Mutating a minibinder against a DUF3038 protein

The target was the DUF3038 domain-containing protein of Synechococcus elongatus.

Target sequence: MTADPFANLLSLEEVSAIEATLLPARDRFSLRLAAYSLRLLQALAADQQLAIAAIEAPQLQAWLQQSPQLAEALKQQGLTVDQSFLNFWTRLLLSAKQPLSQAATAASISLEQLDLTTVIDWYRQQFQPDAGLPTA

Starting minibinder: SEKDRQIGLQYILFAKGIGAPPKDYPEAFESMIEIIRNDKELSEKEKEKHIRHIRIAAKIAAELQ

Backbone model:
Amino acid sequence: MTADPFANLLSLEEVSAIEATLLPARDRFSLRLAAYSLRLLQALAADQQLAIAAIEAPQLQAWLQQSPQLAEALKQQGLTVDQSFLNFWTRLLLSAKQPLSQAATAASISLEQLDLTTVIDWYRQQFQPDAGLPTA
Amino acid sequence: SEKDRQIGLQYILFAKGIGAPPKDYPEAFESMIEIIRNDKELSEKEKEKHIRHIRIAAKIAAELQ
């Protein structure tokens, strides 16, 4: 389907929704990272029957190291998985737990129940002046 | 070096993989640097290493444009 080895880790719909926010580039990056991190954390949580809150660097880094999607994407570029990069990736993904927790709290749901639409709406509210009261 | 190039390409792969368009790469790499600087579990040596690699990635990305 995709010939590009850098193919989206987020769906086209997710990427389009983030672009439609018109947030500043820094905030769009934060949102992209949060969206990707949420997907991975929920997948890891389900796979290993852990609460997302219990996922720390050892669990996430080990899980990423076993990822066939990551290994295949790198192999297609003539690359191998680098341990320093995995450490970096792990730290970057975990940095998103704080804003994800804030979004979940604002919506009165758990991290396991959080969806991308809710995260996007939360980011829009943080950067939308005087959005007004929602109509019923 | 070739090792540095391979590491830099992995950072570019990450930015592209989460859907950042090439026009956003400079801000994405600066955001990555800021996150690493603010990390509370990395040593200063580890932070310097990651930041150096991110800057290599930024240089490579600019050359690919």

Every structure and every statement about binding here comes from computation, not measurement.

In the first step, A20V raised predicted binding. The alanine, in the loop after the binder's first helix, had only grazed target R32, whereas valine rested against target F29. Binder F14 and I18 also reached target F6, although L9 and Q10 of the binder lost contacts. A branched nonpolar side chain probably covered the F29 ring better than a methyl group could. This variant became the template, the best design so far and the basis for further mutation.

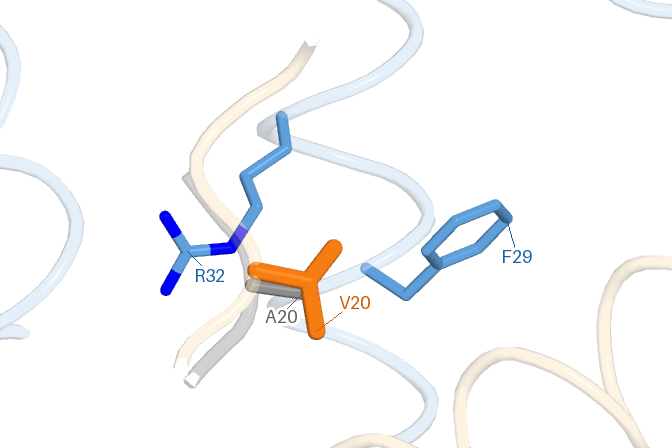
A20V near target F29 and R32, with the old side chain in gray, the new one in orange and target residues in blue. Throughout, dashed lines are the polar contacts of just the one model drawn; the description keeps to bonds found in a majority of the models.

Swapping in L42M left an equally good predicted binder. In the loop after the second helix, methionine lay against target R91 as leucine had. Binder E41 formed a salt bridge with R91 and binder K49 a hydrogen bond with target S84, but these brought no net gain, and leucine stayed.

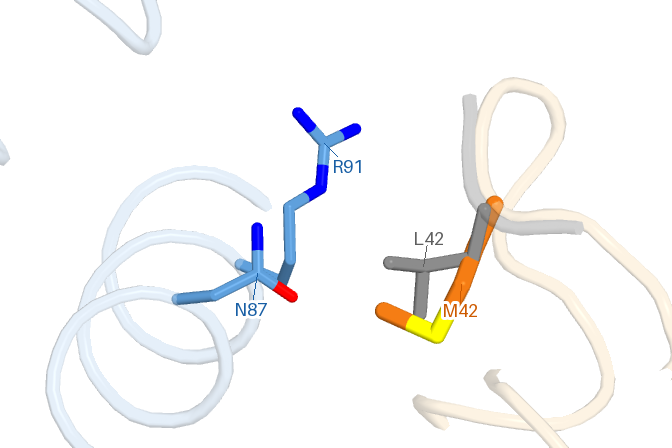
L42M near target N87 and R91.

The Q6R+K49S variant was predicted to bind about as tightly as the template. Arginine in the first helix kept glutamine's contact with target L79, while serine in the third helix, like lysine, hardly reached target S84. Neither found a new partner, and neither was kept.

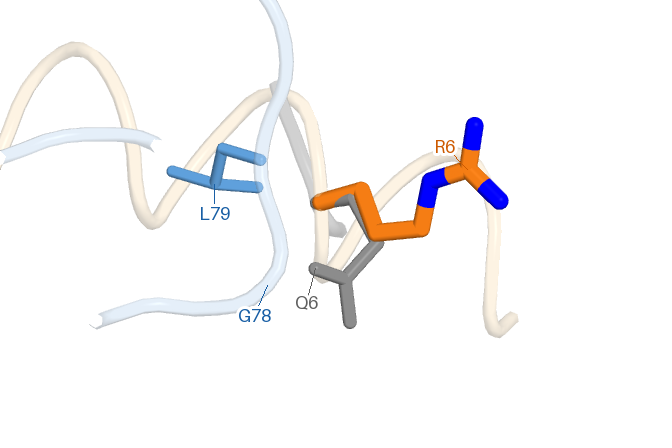
Q6R near target G78 and L79.

The verdict on Q6N was unchanged predicted binding. The shorter amide still met target L79. Binder I7 gained contact with target D82, while binder F14 and I18 lost target F6. Position 6 seemed tolerant of side-chain length, and glutamine remained.

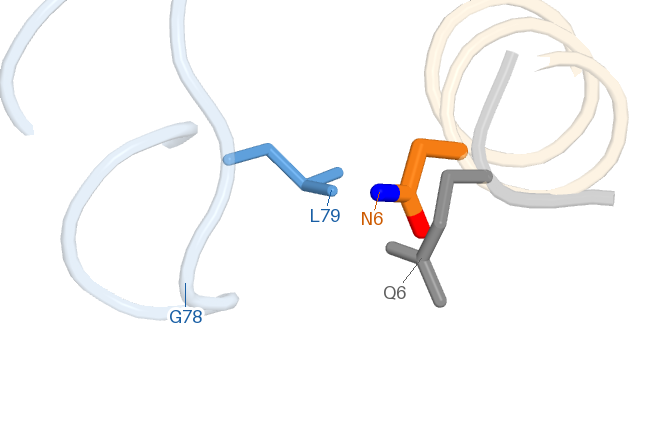
Q6N near target G78 and L79.

When modelled, K49R neither helped nor hurt binding. Arginine made a hydrogen bond to target S84, which lysine had only brushed. Such a bond can be worth little if it merely replaces bonds to water, and the mutation was set aside.

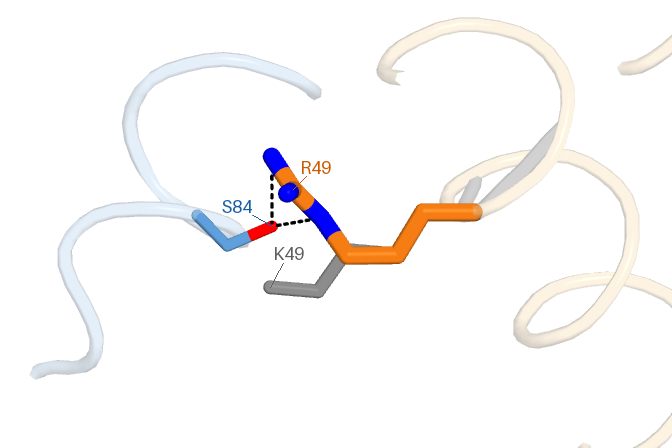
K49R near target S84.

The next step, E27D+H50Q, did not change predicted binding. Aspartate in the second helix stayed against target A25 and R26 and formed a salt bridge with R26. Glutamine in the third helix kept contact with target F88 but lacked histidine's hydrogen bond to target N87. The changes may have offset each other or each mattered little. The template stood.

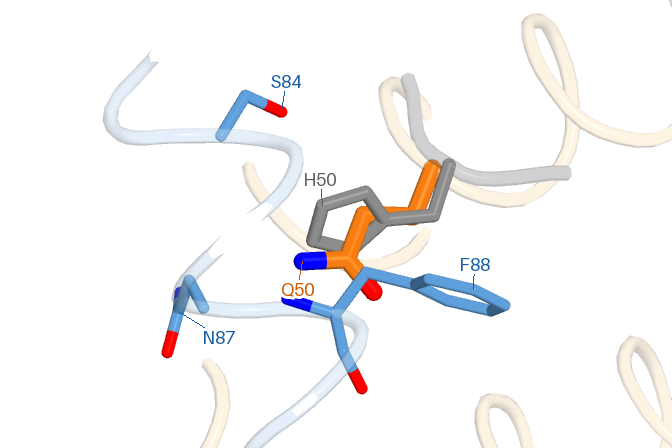
H50Q near target S84, N87 and F88.

With E27M, predicted binding stayed put. Methionine retained glutamate's contacts with target A25 and R26 and extended to F29. The acid thus appeared dispensable, but the added nonpolar contact earned the mutation no place in the template.

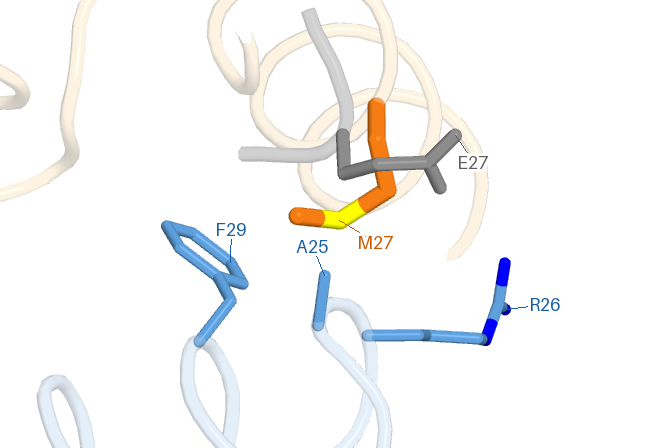
E27M near target A25, R26 and F29.

Introducing E27Y gave a binder of equal predicted strength. Tyrosine touched target A25 and gave up R26. Since acidic, flexible nonpolar and aromatic residues had fared alike, position 27 probably contributed little, and glutamate was retained.

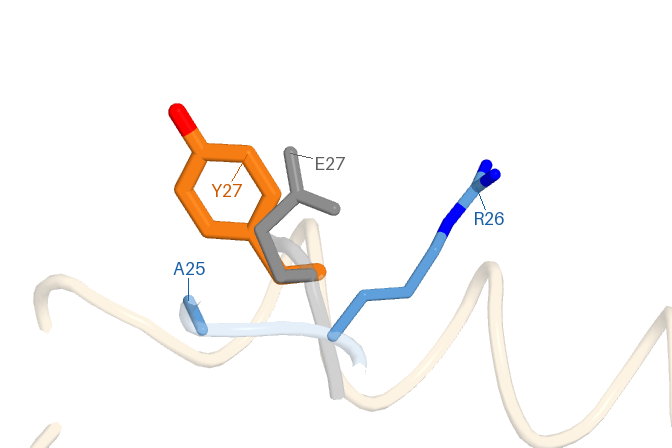
E27Y near target A25 and R26.

The Q6M+D39Q variant was expected to bind less tightly than the template. Methionine preserved the contact with target L79. In the loop after the second helix, glutamine still touched target R91 but could not reproduce aspartate's salt bridge, although binder E41 formed one instead. Binder F14 also lost target F6 and F88 while gaining Y36. Given the earlier tolerance at position 6, removal of the D39 charge was the likelier cause, but neither mutation was tested alone. Both were discarded.

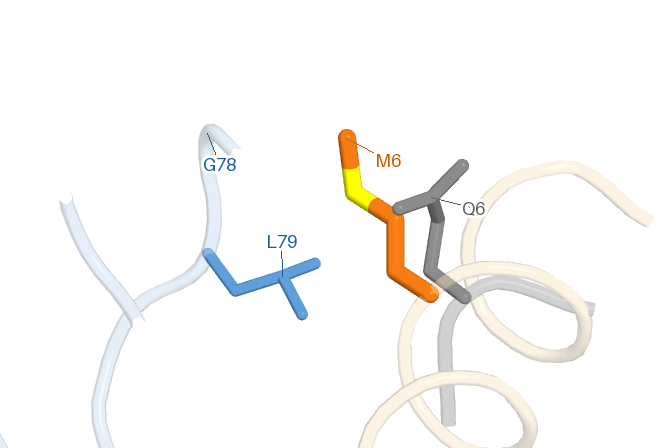
Q6M near target G78 and L79.

For binder mutation L9F, the result was unaffected predicted binding. Phenylalanine in the first helix scarcely met target L79, just like leucine. The larger ring apparently had little surface to cover and was not adopted.

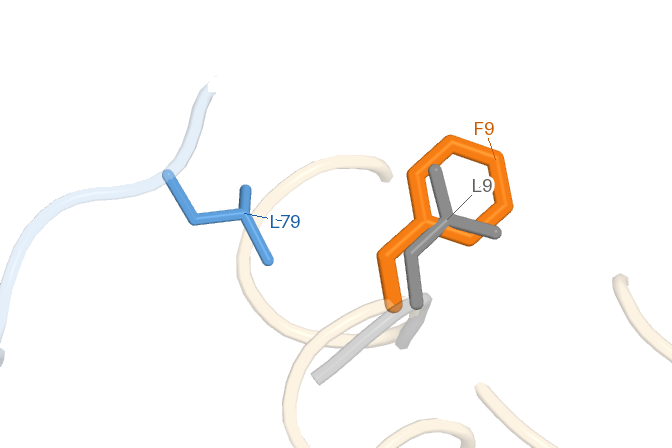
Binder L9F near target L79.

On evaluation, I18M neither strengthened nor weakened predicted binding. At the end of the first helix, isoleucine had touched target F6, F29, L33 and Y36. Methionine kept F29 and L33 and traded the others for R32, to which its backbone also made a hydrogen bond. The exchange looked even, and isoleucine stayed.

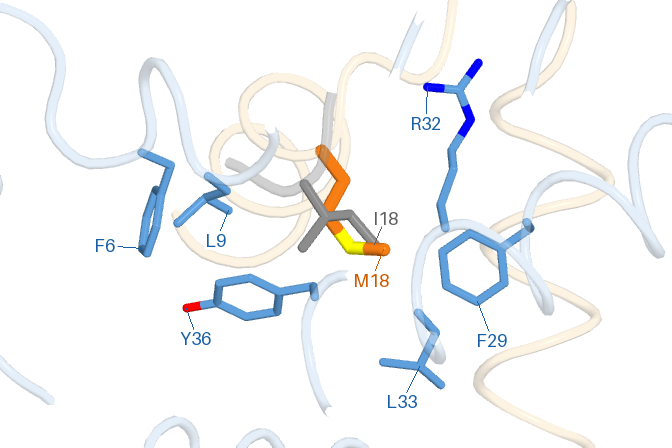
I18M near target F6, L9, F29, R32, L33 and Y36.

Next came I18F, which made no difference to predicted binding. The ring kept target L33 and Y36, left F6 and F29, and reached target L9, L10 and R32, again with a backbone hydrogen bond to R32. This site seemed to accept several nonpolar shapes without rewarding bulk, so the template was unchanged.

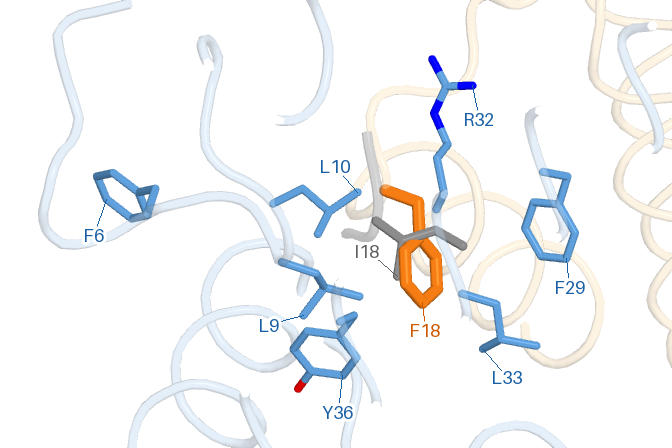
I18F near target F6, L9, L10, F29, R32, L33 and Y36.

With Y11I+L13M, both in the first helix, predicted binding went up. Tyrosine had contacted target F88, while isoleucine engaged both F85 and F88. Leucine had lain on target A73 and L74, while methionine spanned F6, L74 and Q77. Binder K3 gained a salt bridge with target D82, and binder I7 met D82 and F85, although binder F14 and I18 lost some aromatic contacts. The helix may have seated better as a whole, but the credit could not be divided between the mutations. Both entered the template.

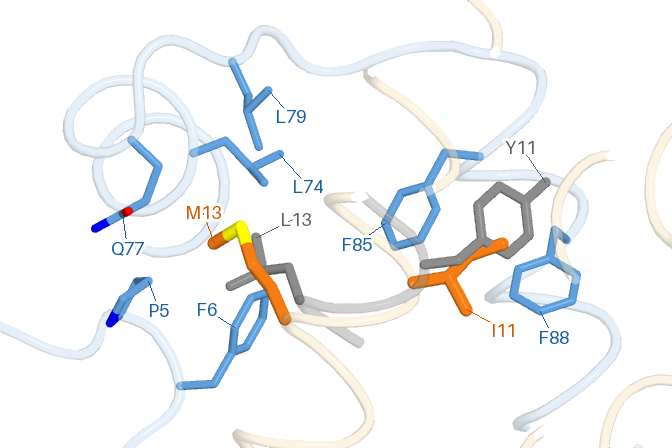
Y11I+L13M near target P5, F6, L74, Q77, L79, F85 and F88.

Placing E27Y in this new template left an equally good predicted binder. Glutamate and tyrosine each touched only target A25, consistent with a minor role for the position. Glutamate remained.

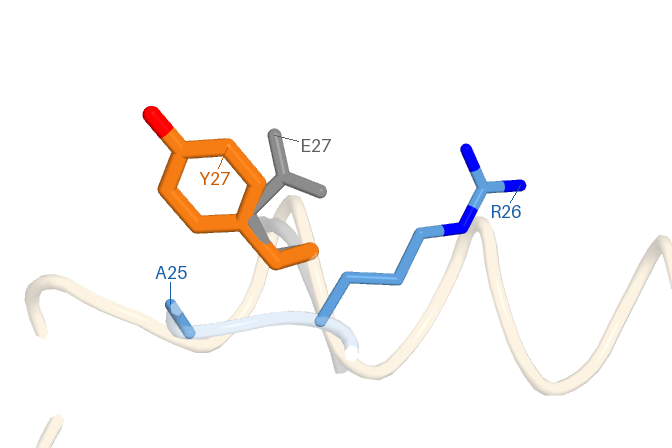
E27Y near target A25 and R26.

The K23Y variant was computed to bind about as tightly as the template. Lysine in the second helix had sat near the like charge of target R28, whereas tyrosine merely skimmed target E19. Any relief from repulsion may have been small, or balanced by contacts lost along the binder's first helix. Lysine was kept.

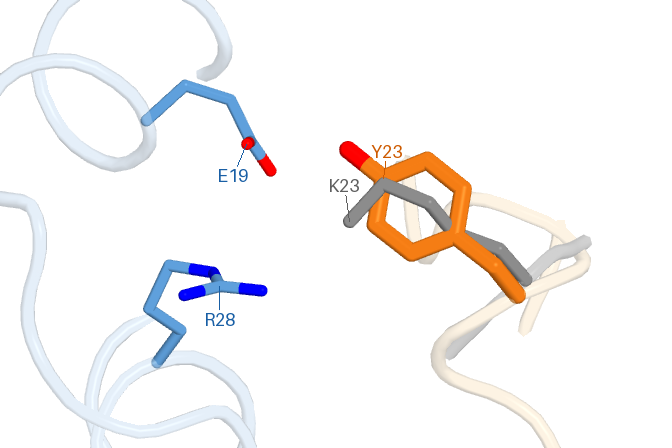
K23Y near target E19 and R28.

The outcome for binder mutation Q10L was improved predicted binding. Glutamine in the first helix had lain against target L74 and F85 and made a hydrogen bond to the backbone of target T80. Leucine gave up that bond, kept both neighbors and added target L79. Binder F14 also gained target F6 and L9, and binder Q6 bonded to the backbone of target Q77, while a few other contacts lapsed. A site lined by two leucines and a phenylalanine plausibly suited a hydrocarbon better than an amide, which is costly to strip of water. The mutation joined the template.

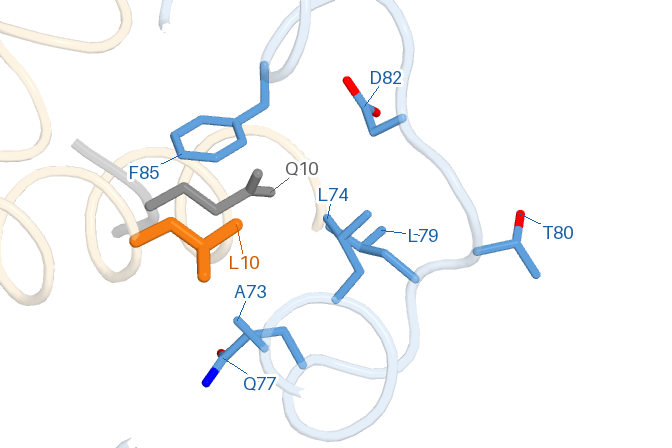
Binder Q10L near target A73, L74, Q77, L79, T80, D82 and F85.

In the model, M13A+S31A neither helped nor hurt binding. Methionine had by now settled against target D4, P5 and F6, and alanine retained only F6. In the second helix, alanine at 31 kept serine's contact with target F29 and added R26. Either the long side chain at 13 was dispensable here or the second mutation compensated. Neither was carried forward.

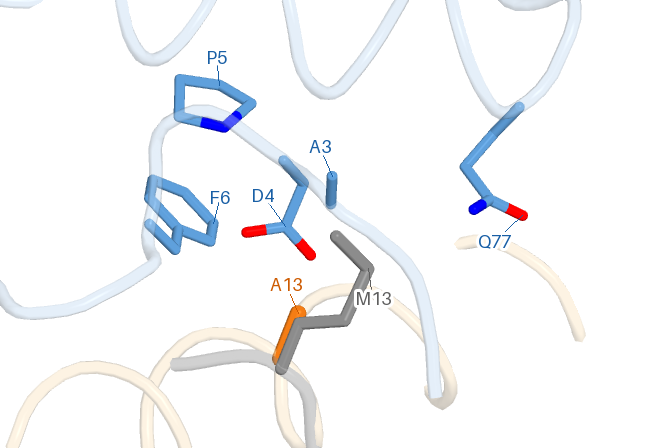
M13A near target A3, D4, P5, F6 and Q77.

The pair I7R+E41D did not alter predicted binding. In the first helix, isoleucine had touched target D82 and F85, whereas arginine formed a salt bridge with D82 and touched S84. Binder K3 lost its own bridge to D82, so one ion pair in effect replaced another. Aspartate at loop position 41 turned a simple contact with target R91 into a salt bridge, yet the template remained as it was.

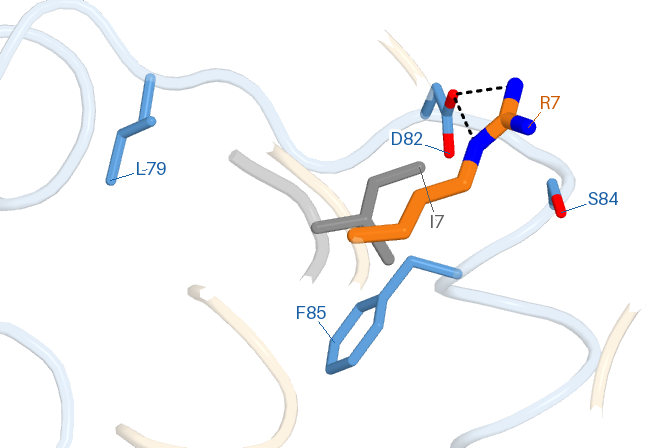
I7R near target L79, D82, S84 and F85.

With binder mutation L9Q, predicted binding held steady. Glutamine rested on target Q77, which leucine had hardly reached. Like the earlier phenylalanine, it pointed to a peripheral, permissive position, and it was not retained.

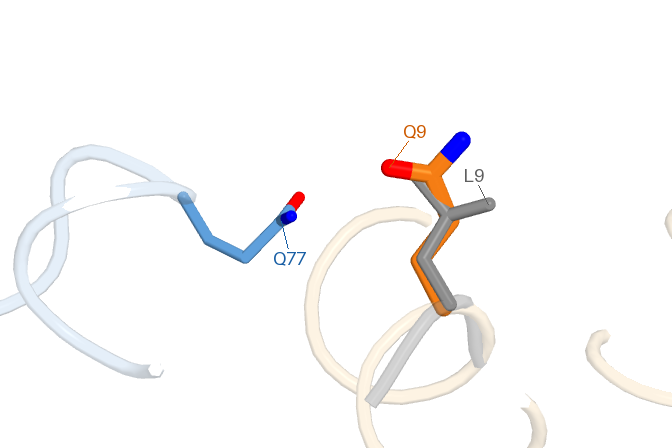
Binder L9Q near target Q77.

The best design overall therefore carried Q10L+Y11I+L13M+A20V. It was predicted to bind far better than the starting design, with a confidently modelled interface.

Final sequence: SEKDRQIGLLIIMFAKGIGVPPKDYPEAFESMIEIIRNDKELSEKEKEKHIRHIRIAAKIAAELQ

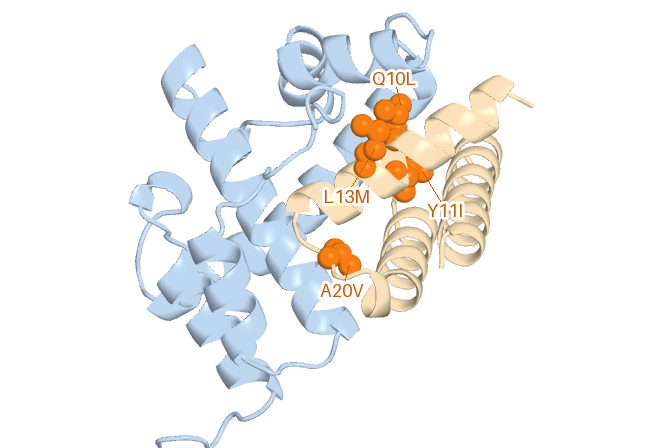
The whole final complex, with the target in pale blue, the binder in pale orange and the side chains that differ from the start as orange spheres.

For this target, the predictions favored nonpolar side chains along the binder's first helix and the following loop. The clearest preferences were leucine at binder position 10, against target L74, L79 and F85, and valine at 20, against target F29. Isoleucine at 11, by target F88, and methionine at 13, by target F6, were favored as a pair. Position 18 accepted isoleucine, methionine or phenylalanine. Binder F14 lay among target F6, L9, L33, Y36, W89 and L92, and binder M32, I35, I36 and I54 together covered target F29, F88 and L92, although these positions were never varied.

Around that core, the models paired binder K3 with target D82, binder D24 with target R28, binder E34 with target R26 and binder D39 with target R91. They favored keeping the acid at 39, with the caveat that it was removed only alongside Q6M. They argued against glutamine at 10 and alanine at 20, where better nonpolar coverage was available. Extra bulk, hydrogen bonds or salt bridges at binder positions 9, 27, 41 and 49 brought no predicted gain in the variants tried.